The target is a bacterial toxin of the PemK/MazF family, part of a type II toxin-antitoxin system. A nanobody is modelled against a largely helical site bordered by a strand and the target's N-terminus.

Target sequence: MPNPGDVFVYKQYVFEDGSQRDKWFIVLNTSDSEKPCIVLKTTSNGNHYQGCVKGCNKNRRCFFAPNSWQTCFSIDTYIQLPQIFHFSTATLLKDGFAGRIEFKQPLTSDCFSQLKSCLAGFKDDISQLHWDLIYKNKNA

Starting nanobody: EVQLVESGGGLVQPGRSLTLSCAASGFIEGILVMGWYRQAPGKQRELVAAIMDDGADYADSVKGRFTISRDNAKNSIYLQMNSLRPEDTALYYCAASNENEFRMYWGQGTQVTVSS

Folding the sequences together gives this model.
């Protein structure tokens, strides 16, 4: 199963407007048959994120990874905060078997710790259920 | 550490049927998804059918003609291929996915040729 800090590309991901394109996700928790995989979306489109500094940008609602910082990213990447998404374990297994999920190098431990600290600053925007899955019970 | 062995390929005439088999052995605990891929010359490998606890999925091109099944006692899956067409000609691979490692295991492939 995916682990916290893992990065994966969902091939031909279907967006809410019906469009399809590859979408990159960051894994926030450990999932199992009962717990969904909790993720953040990323974008390389910086149009809404001008002026971000490396790392946490609470006012811009992003965590910025310059292209030289993490091996998984070959271009400037903006991890979008605080909107959280989820996938069931069954969905990930099925789509992984179908070749629709490609894992990249994970975030470094330091980067992922900074990301979690940054996301925690949005606690009022995060449901208790998501909060518990991300912060309370990672495998202690 | 998981071995997959396919059998049942061959040369058949259009409209005929063929059954492929795949036996899994080795460390098979945690294998949750098994299925069949195929690759025709000059084309990309494509999913044909997959089976897991919640049922089976099929590529659109084979729906209604192919049926995947599983025998858990023998750790085997089968692909019943009916109404075969020349475009079904390909090397058919058994594949399995491990929940713990999120890793694909592949067989060596069995050739299916549909020709007059």
């Amino acid at each position: 199963m995916p682990n916290p800090g893992d990065v994966f590309v969902y091939k031909q991901y279907v967006f809410e407007d019906g469009s399809q394109r590859d979408k990159w996700f960051i894994v926030l928790n450990t999932s199992d048959s009962e717990k969904p995989c909790i993720v953040l979306k990323t974008t390389s489109n910086g149009n809404h994120y001008q002026g971000c500094v490396k790392g946490c940008n609470k006012n811009r609602r992003c965590f910025f990874a310059p292209n030289s910082w993490q091996t998984c990213f070959s271009i400037d990447t903006y991890i979008q905060l605080p909107q959280i998404f989820h996938f069931s374990t069954a969905t990930l297994l099925k789509d992984g078997f179908a070749g629709r999920i490609e894992f990249k190098q994970p975030l470094t431990s330091d980067c992922f710790s900074q990301l979690k600290s940054c996301l925690a600053g949005f606690k009022d925007d995060i449901s208790q259920l998501h909060w518990d899955l991300i912060y309370k019970n990672k495998n202690a | 550490e998981v071995q997959l062995v396919e059998s049942g390929g061959g040369l058949v005439q259009p409209g005929r049927s063929l059954t492929l088999s795949c036996a899994a052995s080795g460390f098979i605990e945690g294998i949750l998804v098994m299925g069949w891929y195929r690759q025709a010359p000059g084309k990309q490998r494509e999913l044909v059918a997959a089976i897991m606890d919640d049922g089976a999925d099929y590529a659109d091109s084979v729906k209604g003609r192919f049926t995947i099944s599983r025998d858990n006692a023998k750790n085997s899956i089968y692909l019943q291929m009916n109404s075969l067409r020349p475009e079904d000609t390909a090397l058919y691979y058994c594949a399995a996915s491990n929940e713990n490692e999120f890793r694909m295991y592949w067989g060596q492939g069995t050739q299916v040729t549909v020709s007059s």

All structures and outcomes here are computed predictions, unverified by measurement. Residues are numbered sequentially along each chain, not by an antibody scheme. Each trial mutates the parent sequence, the best design so far, and is compared with it.

## Trial 1: L32W and G35L

Problem: Does L to W at position 32, with G to L at position 35, make a stronger binder?

Solution: No, predicted binding is far weaker. In CDR1, L32 rests against target L93 and G35 grazes target F97, but the variant has no reliable pose. Either larger side chain could crowd the interface.

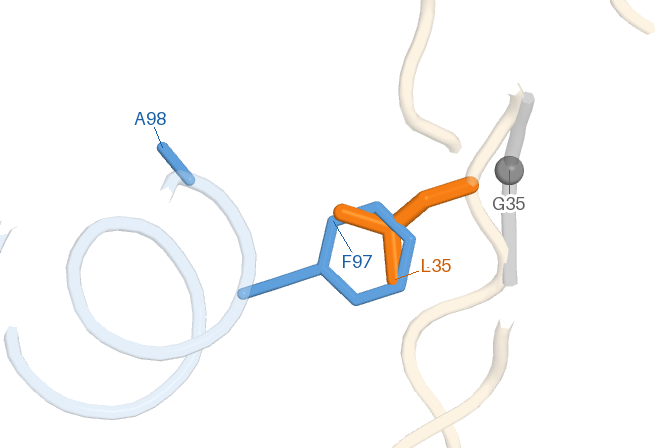
G35L overlaid on the parent pose, with the old residue gray, the new orange, and target F97 and A98 blue. Only one of the repeated predictions is pictured each time, with dashes for its possible hydrogen bonds; some don't hold up in repeat predictions, and the text doesn't count them.

## Trial 2: E99M and M104Q

Problem: What is the predicted effect of E to M at position 99 and M to Q at position 104?

Solution: Negative. In CDR3, E99 contacts target M1 and L93, while M104 lies against target F97. The variant cannot be placed confidently. Polar glutamine may suit that ring poorly, though neither mutation is tested alone.

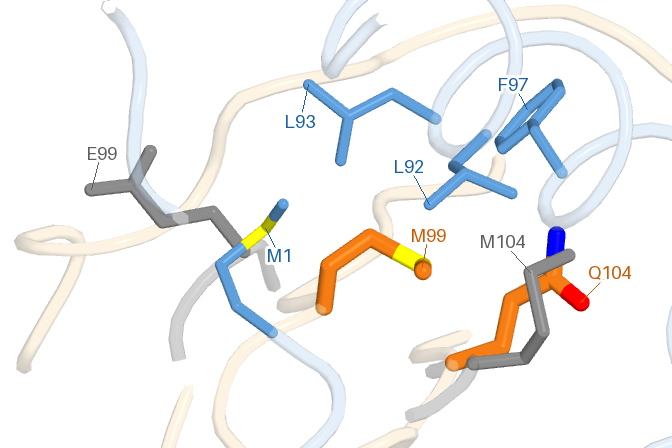
E99M and M104Q with target M1, L92, L93 and F97.

## Trial 3: M52L

Problem: Is M to L at position 52 likely to hurt the interaction?

Solution: No, it is predicted to help. This CDR2 residue keeps its contact with target K94 and adds A90 and L93, suggesting that branched leucine fits the helix more snugly. L52 joins the parent sequence.

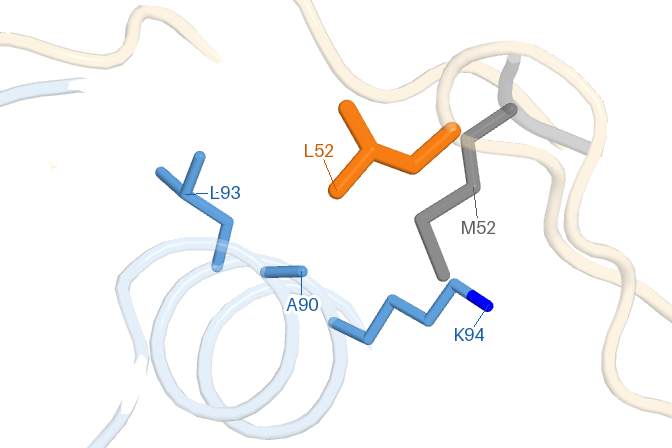
M52L with target A90, L93 and K94.

## Trial 4: L32R and E101T

Problem: Any binding benefit from L to R at position 32 and E to T at position 101?

Solution: Yes, a predicted benefit, and both mutations carry forward. The contacts do not explain it: R32 only brushes target L93, where leucine packed, and T101 in CDR3 loses glutamate's faint touch on target M1.

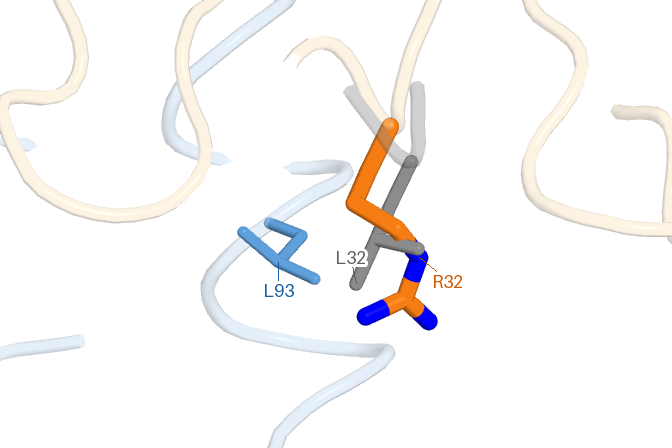
L32R with target L93.

## Trial 5: R32F and V33F

Problem: How is binding affected by R to F at position 32 and V to F at position 33?

Solution: Very negatively, the model predicts. R32 skims target L93, and V33 nestles against target L93 and F97. No dependable pose emerges afterwards, perhaps because CDR1 lacks room for two rings here.

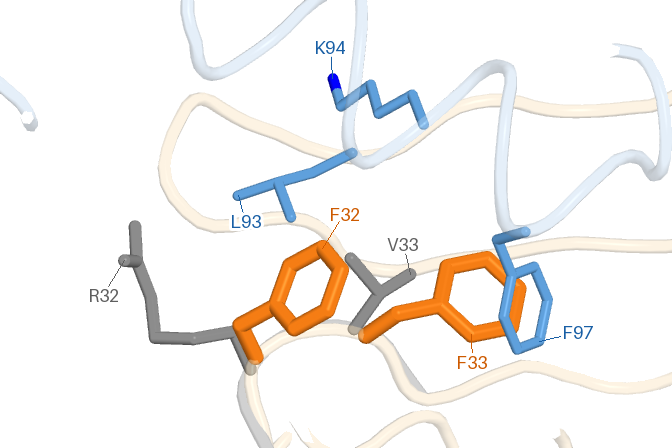
R32F and V33F overlaid on the parent pose, with target L93, K94 and F97.

## Trial 6: M34D

Problem: Is M to D at position 34 bad news for binding?

Solution: Yes, predicted binding suffers badly, and the pose becomes uncertain. M34 in CDR1 hardly reaches target F97. This position usually faces the nanobody's core, so a buried charge may disturb the fold.

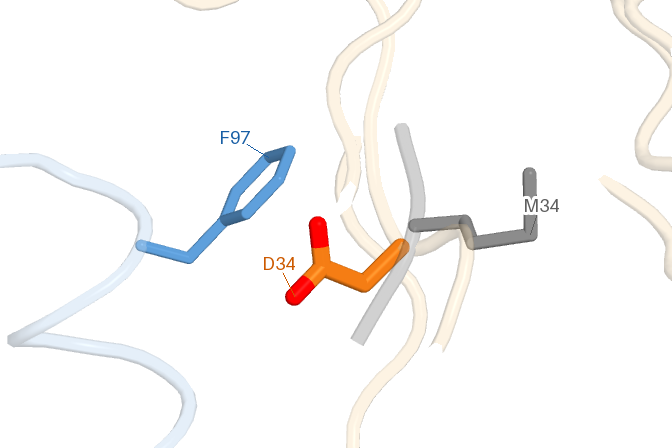
M34D overlaid on the parent pose, with target F97.

## Trial 7: V33L and N100I

Problem: Is the variant with V to L at position 33 and N to I at position 100 a stronger binder?

Solution: No, it is predicted to be much weaker, with no trustworthy pose. Leucine may crowd valine's place against target L93 and F97, and isoleucine's side chain cannot hydrogen-bond to the target M1 backbone, N100's partner.

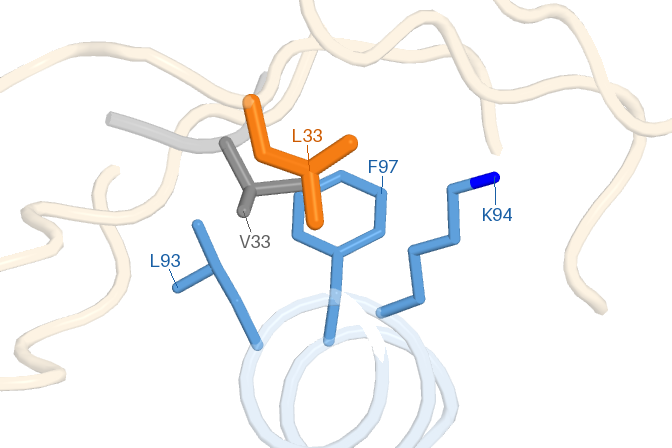
V33L with target L93, K94 and F97.

## Trial 8: S97L

Problem: What is the predicted effect of S to L at position 97?

Solution: Positive. The CDR3 serine scarcely meets target F97, whereas leucine settles against target L93, G96 and F97. It probably fills a hydrophobic gap that small, polar serine leaves open. L97 enters the parent sequence.

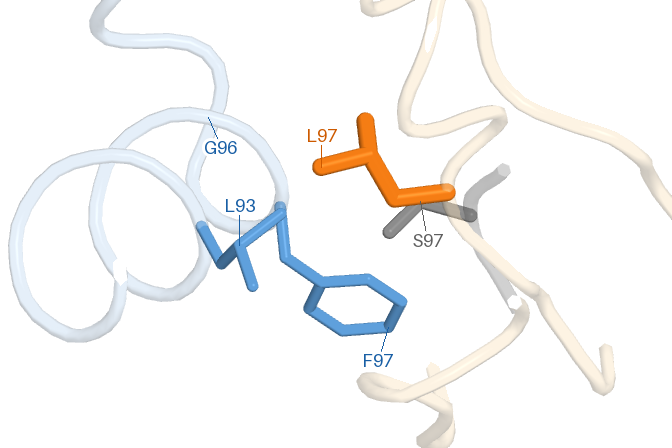
S97L with target L93, G96 and F97.

## Trial 9: E99G

Problem: Would you expect E to G at position 99 to hurt the interaction?

Solution: No, predicted binding stays about the same. Glycine keeps the backbone-to-backbone hydrogen bond with target M1, which needs no side chain. Its lost contact with target L93, and L52's with target A90, appear dispensable. The parent sequence keeps E99.

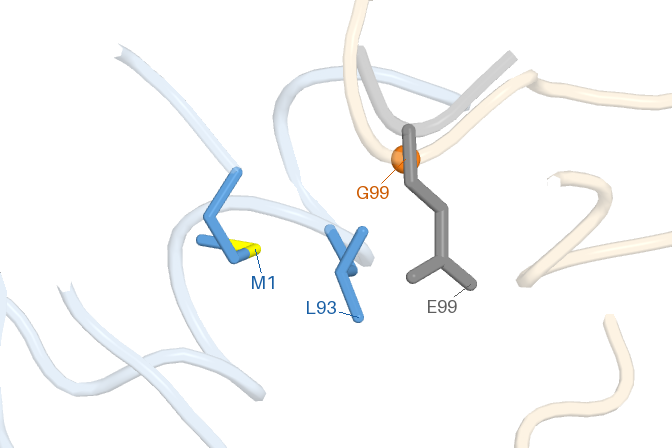
E99G with target M1 and L93.

## Trial 10: N98D

Problem: Any binding benefit from N to D at position 98?

Solution: No predicted benefit, and no harm. Neither residue makes a lasting target contact from this CDR3 position, which may explain why the added charge matters little. N98 stays.

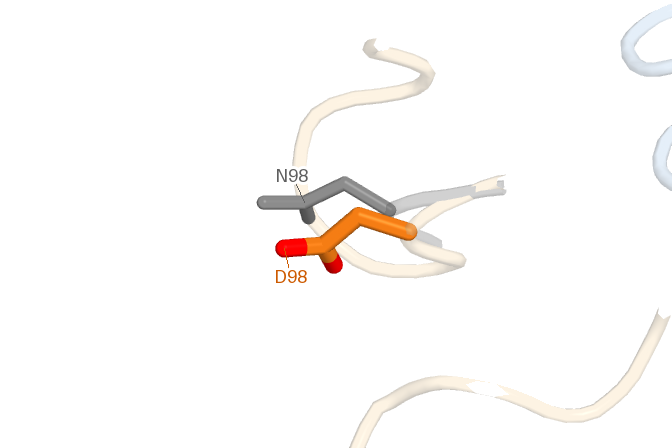
N98D, with no target residue near enough to draw.

## Trial 11: F102L

Problem: How is binding affected by F to L at position 102?

Solution: Predicted binding falls sharply. The CDR3 ring spans target L92, G96, I101 and F103, while leucine retains only F103. This patch seems to need a broad aromatic surface.

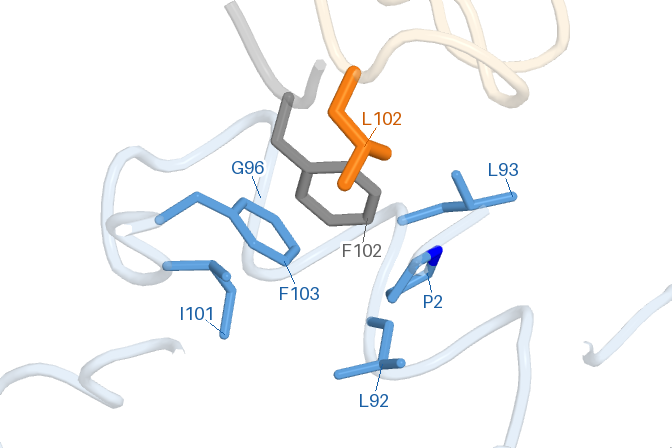
F102L with target P2, L92, L93, G96, I101 and F103.

## Trial 12: A50F and L97Q

Problem: Are A to F at position 50 and L to Q at position 97 bad news?

Solution: Yes, modelled binding suffers greatly. F50 in CDR2 keeps alanine's contact with target F97 and adds K94. Q97 still meets target F97 and hydrogen-bonds to its backbone, but loses L93 and G96. Although N100 gains a backbone-to-backbone bond with target M1, V33 and L52 leave target L93, and binder D57 stops packing against target K94. The new bonds apparently cannot repay the lost packing, and either mutation could be responsible.

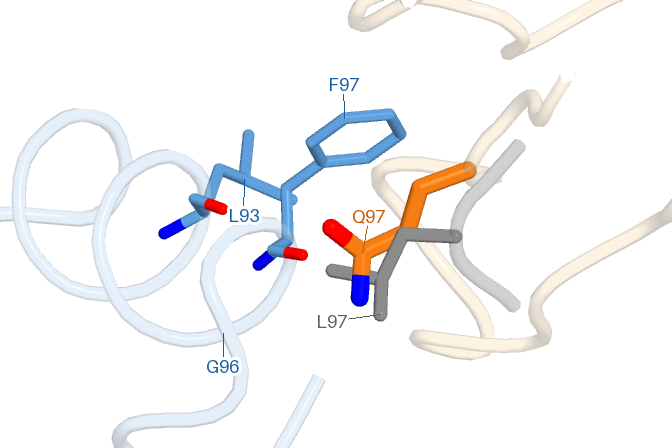
L97Q with target L93, G96 and F97.

## Trial 13: D54E and G55D

Problem: Do D to E at position 54 and G to D at position 55 make a stronger binder?

Solution: No, it is predicted to bind about as well. Neither original CDR2 residue steadily contacts the target, nor does E54. D55 gains packing and a salt bridge with target K94, and F102 reaches target M1. Binder D57 already pairs with that lysine, so another acid may add little. Neither mutation is kept.

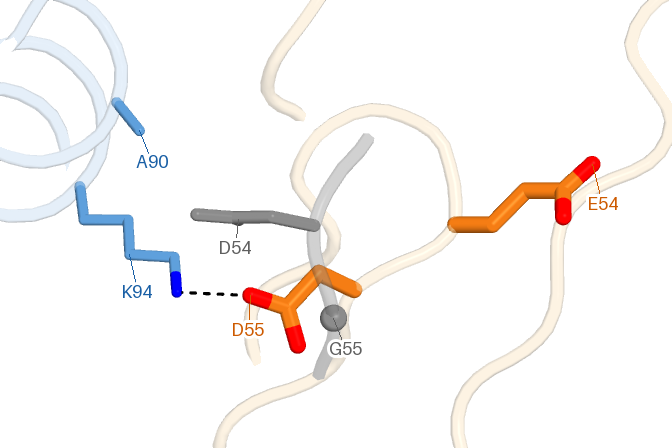
D54E and G55D with target A90 and K94.

## Trial 14: F102W

Problem: What is the predicted effect of F to W at position 102?

Solution: Neutral. Tryptophan keeps target L92, G96 and F103 and trades I101 for M1 and L93, while N100 loses its hydrogen bond to target M1. Either aromatic seems to cover the patch, and F102 stays.

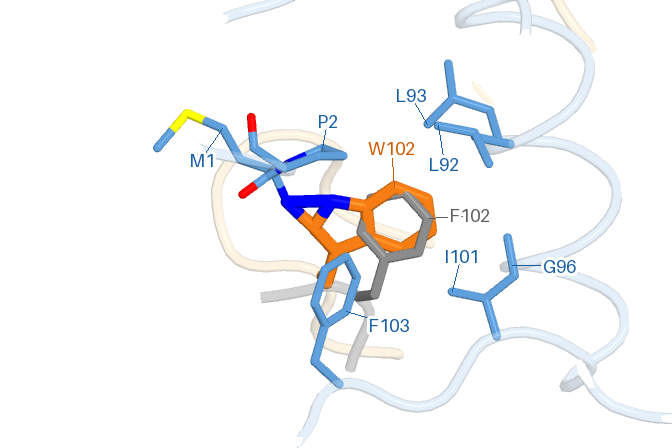
F102W with target M1, P2, L92, L93, G96, I101 and F103.

## Trial 15: N100S

Problem: Is N to S at position 100 likely to hurt the interaction?

Solution: No, the modelled interaction holds about steady. Serine only grazes target M1, so asparagine's hydrogen bond to that backbone probably contributes little. The parent sequence is unchanged.

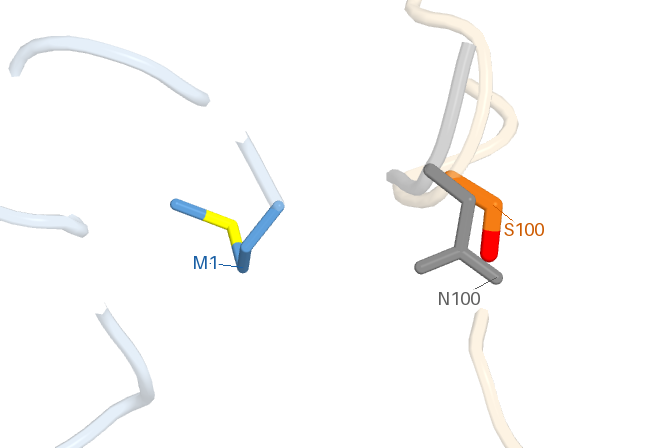
N100S with target M1.

## Trial 16: V33L and N100D

Problem: Any binding benefit from V to L at position 33 and N to D at position 100?

Solution: None. The pair is a predicted liability. D100 preserves the hydrogen bond to target M1. L33 keeps target L93 and F97 and adds K94, while binder D57 loses its packing on that lysine. Leucine may intrude there, though the new charge could also matter.

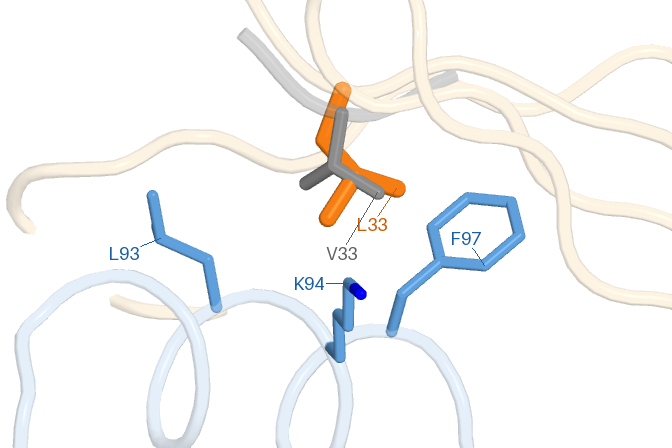
V33L with target L93, K94 and F97.

## What this target wants

The best design comes from trial 8 and carries L32R, M52L, S97L and E101T. It is predicted to bind far better than the start, with moderate confidence in its interface.

Final nanobody: EVQLVESGGGLVQPGRSLTLSCAASGFIEGIRVMGWYRQAPGKQRELVAAILDDGADYADSVKGRFTISRDNAKNSIYLQMNSLRPEDTALYYCAALNENTFRMYWGQGTQVTVSS

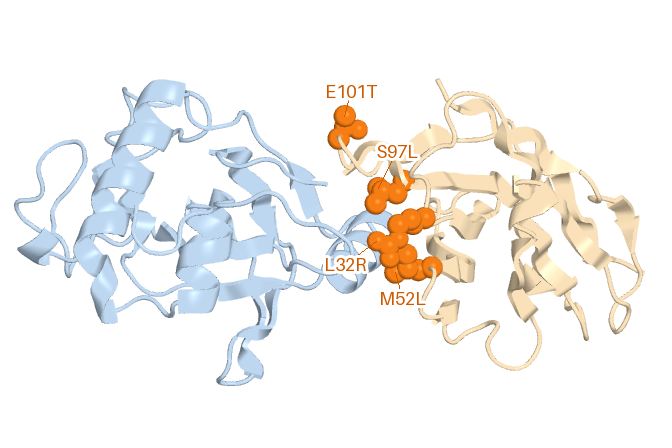
The final complex, with the target pale blue, the binder pale orange, and side chains that differ from the start as orange spheres.

The predictions favor close hydrophobic packing around target L93 and F97. Binder V33, Y37, L47, A50, A95, L97 and M104 surround the F97 ring, and Y37 also hydrogen-bonds to that residue's backbone. Leucine suits binder positions 52 and 97, and position 102 prefers an aromatic. Binder D57 supplies a salt bridge to target K94, while R32 and T101 are supported only as a pair.

The predictions tolerate the single mutations tried at binder positions 98 to 100, and show no clear reward for another salt bridge to target K94. They disfavor aspartate at binder position 34 and leucine at 102. Aromatics at 32, extra bulk at 33, 35 or 50, and glutamine at 97 or 104 also look best avoided, although that evidence comes only from paired mutations.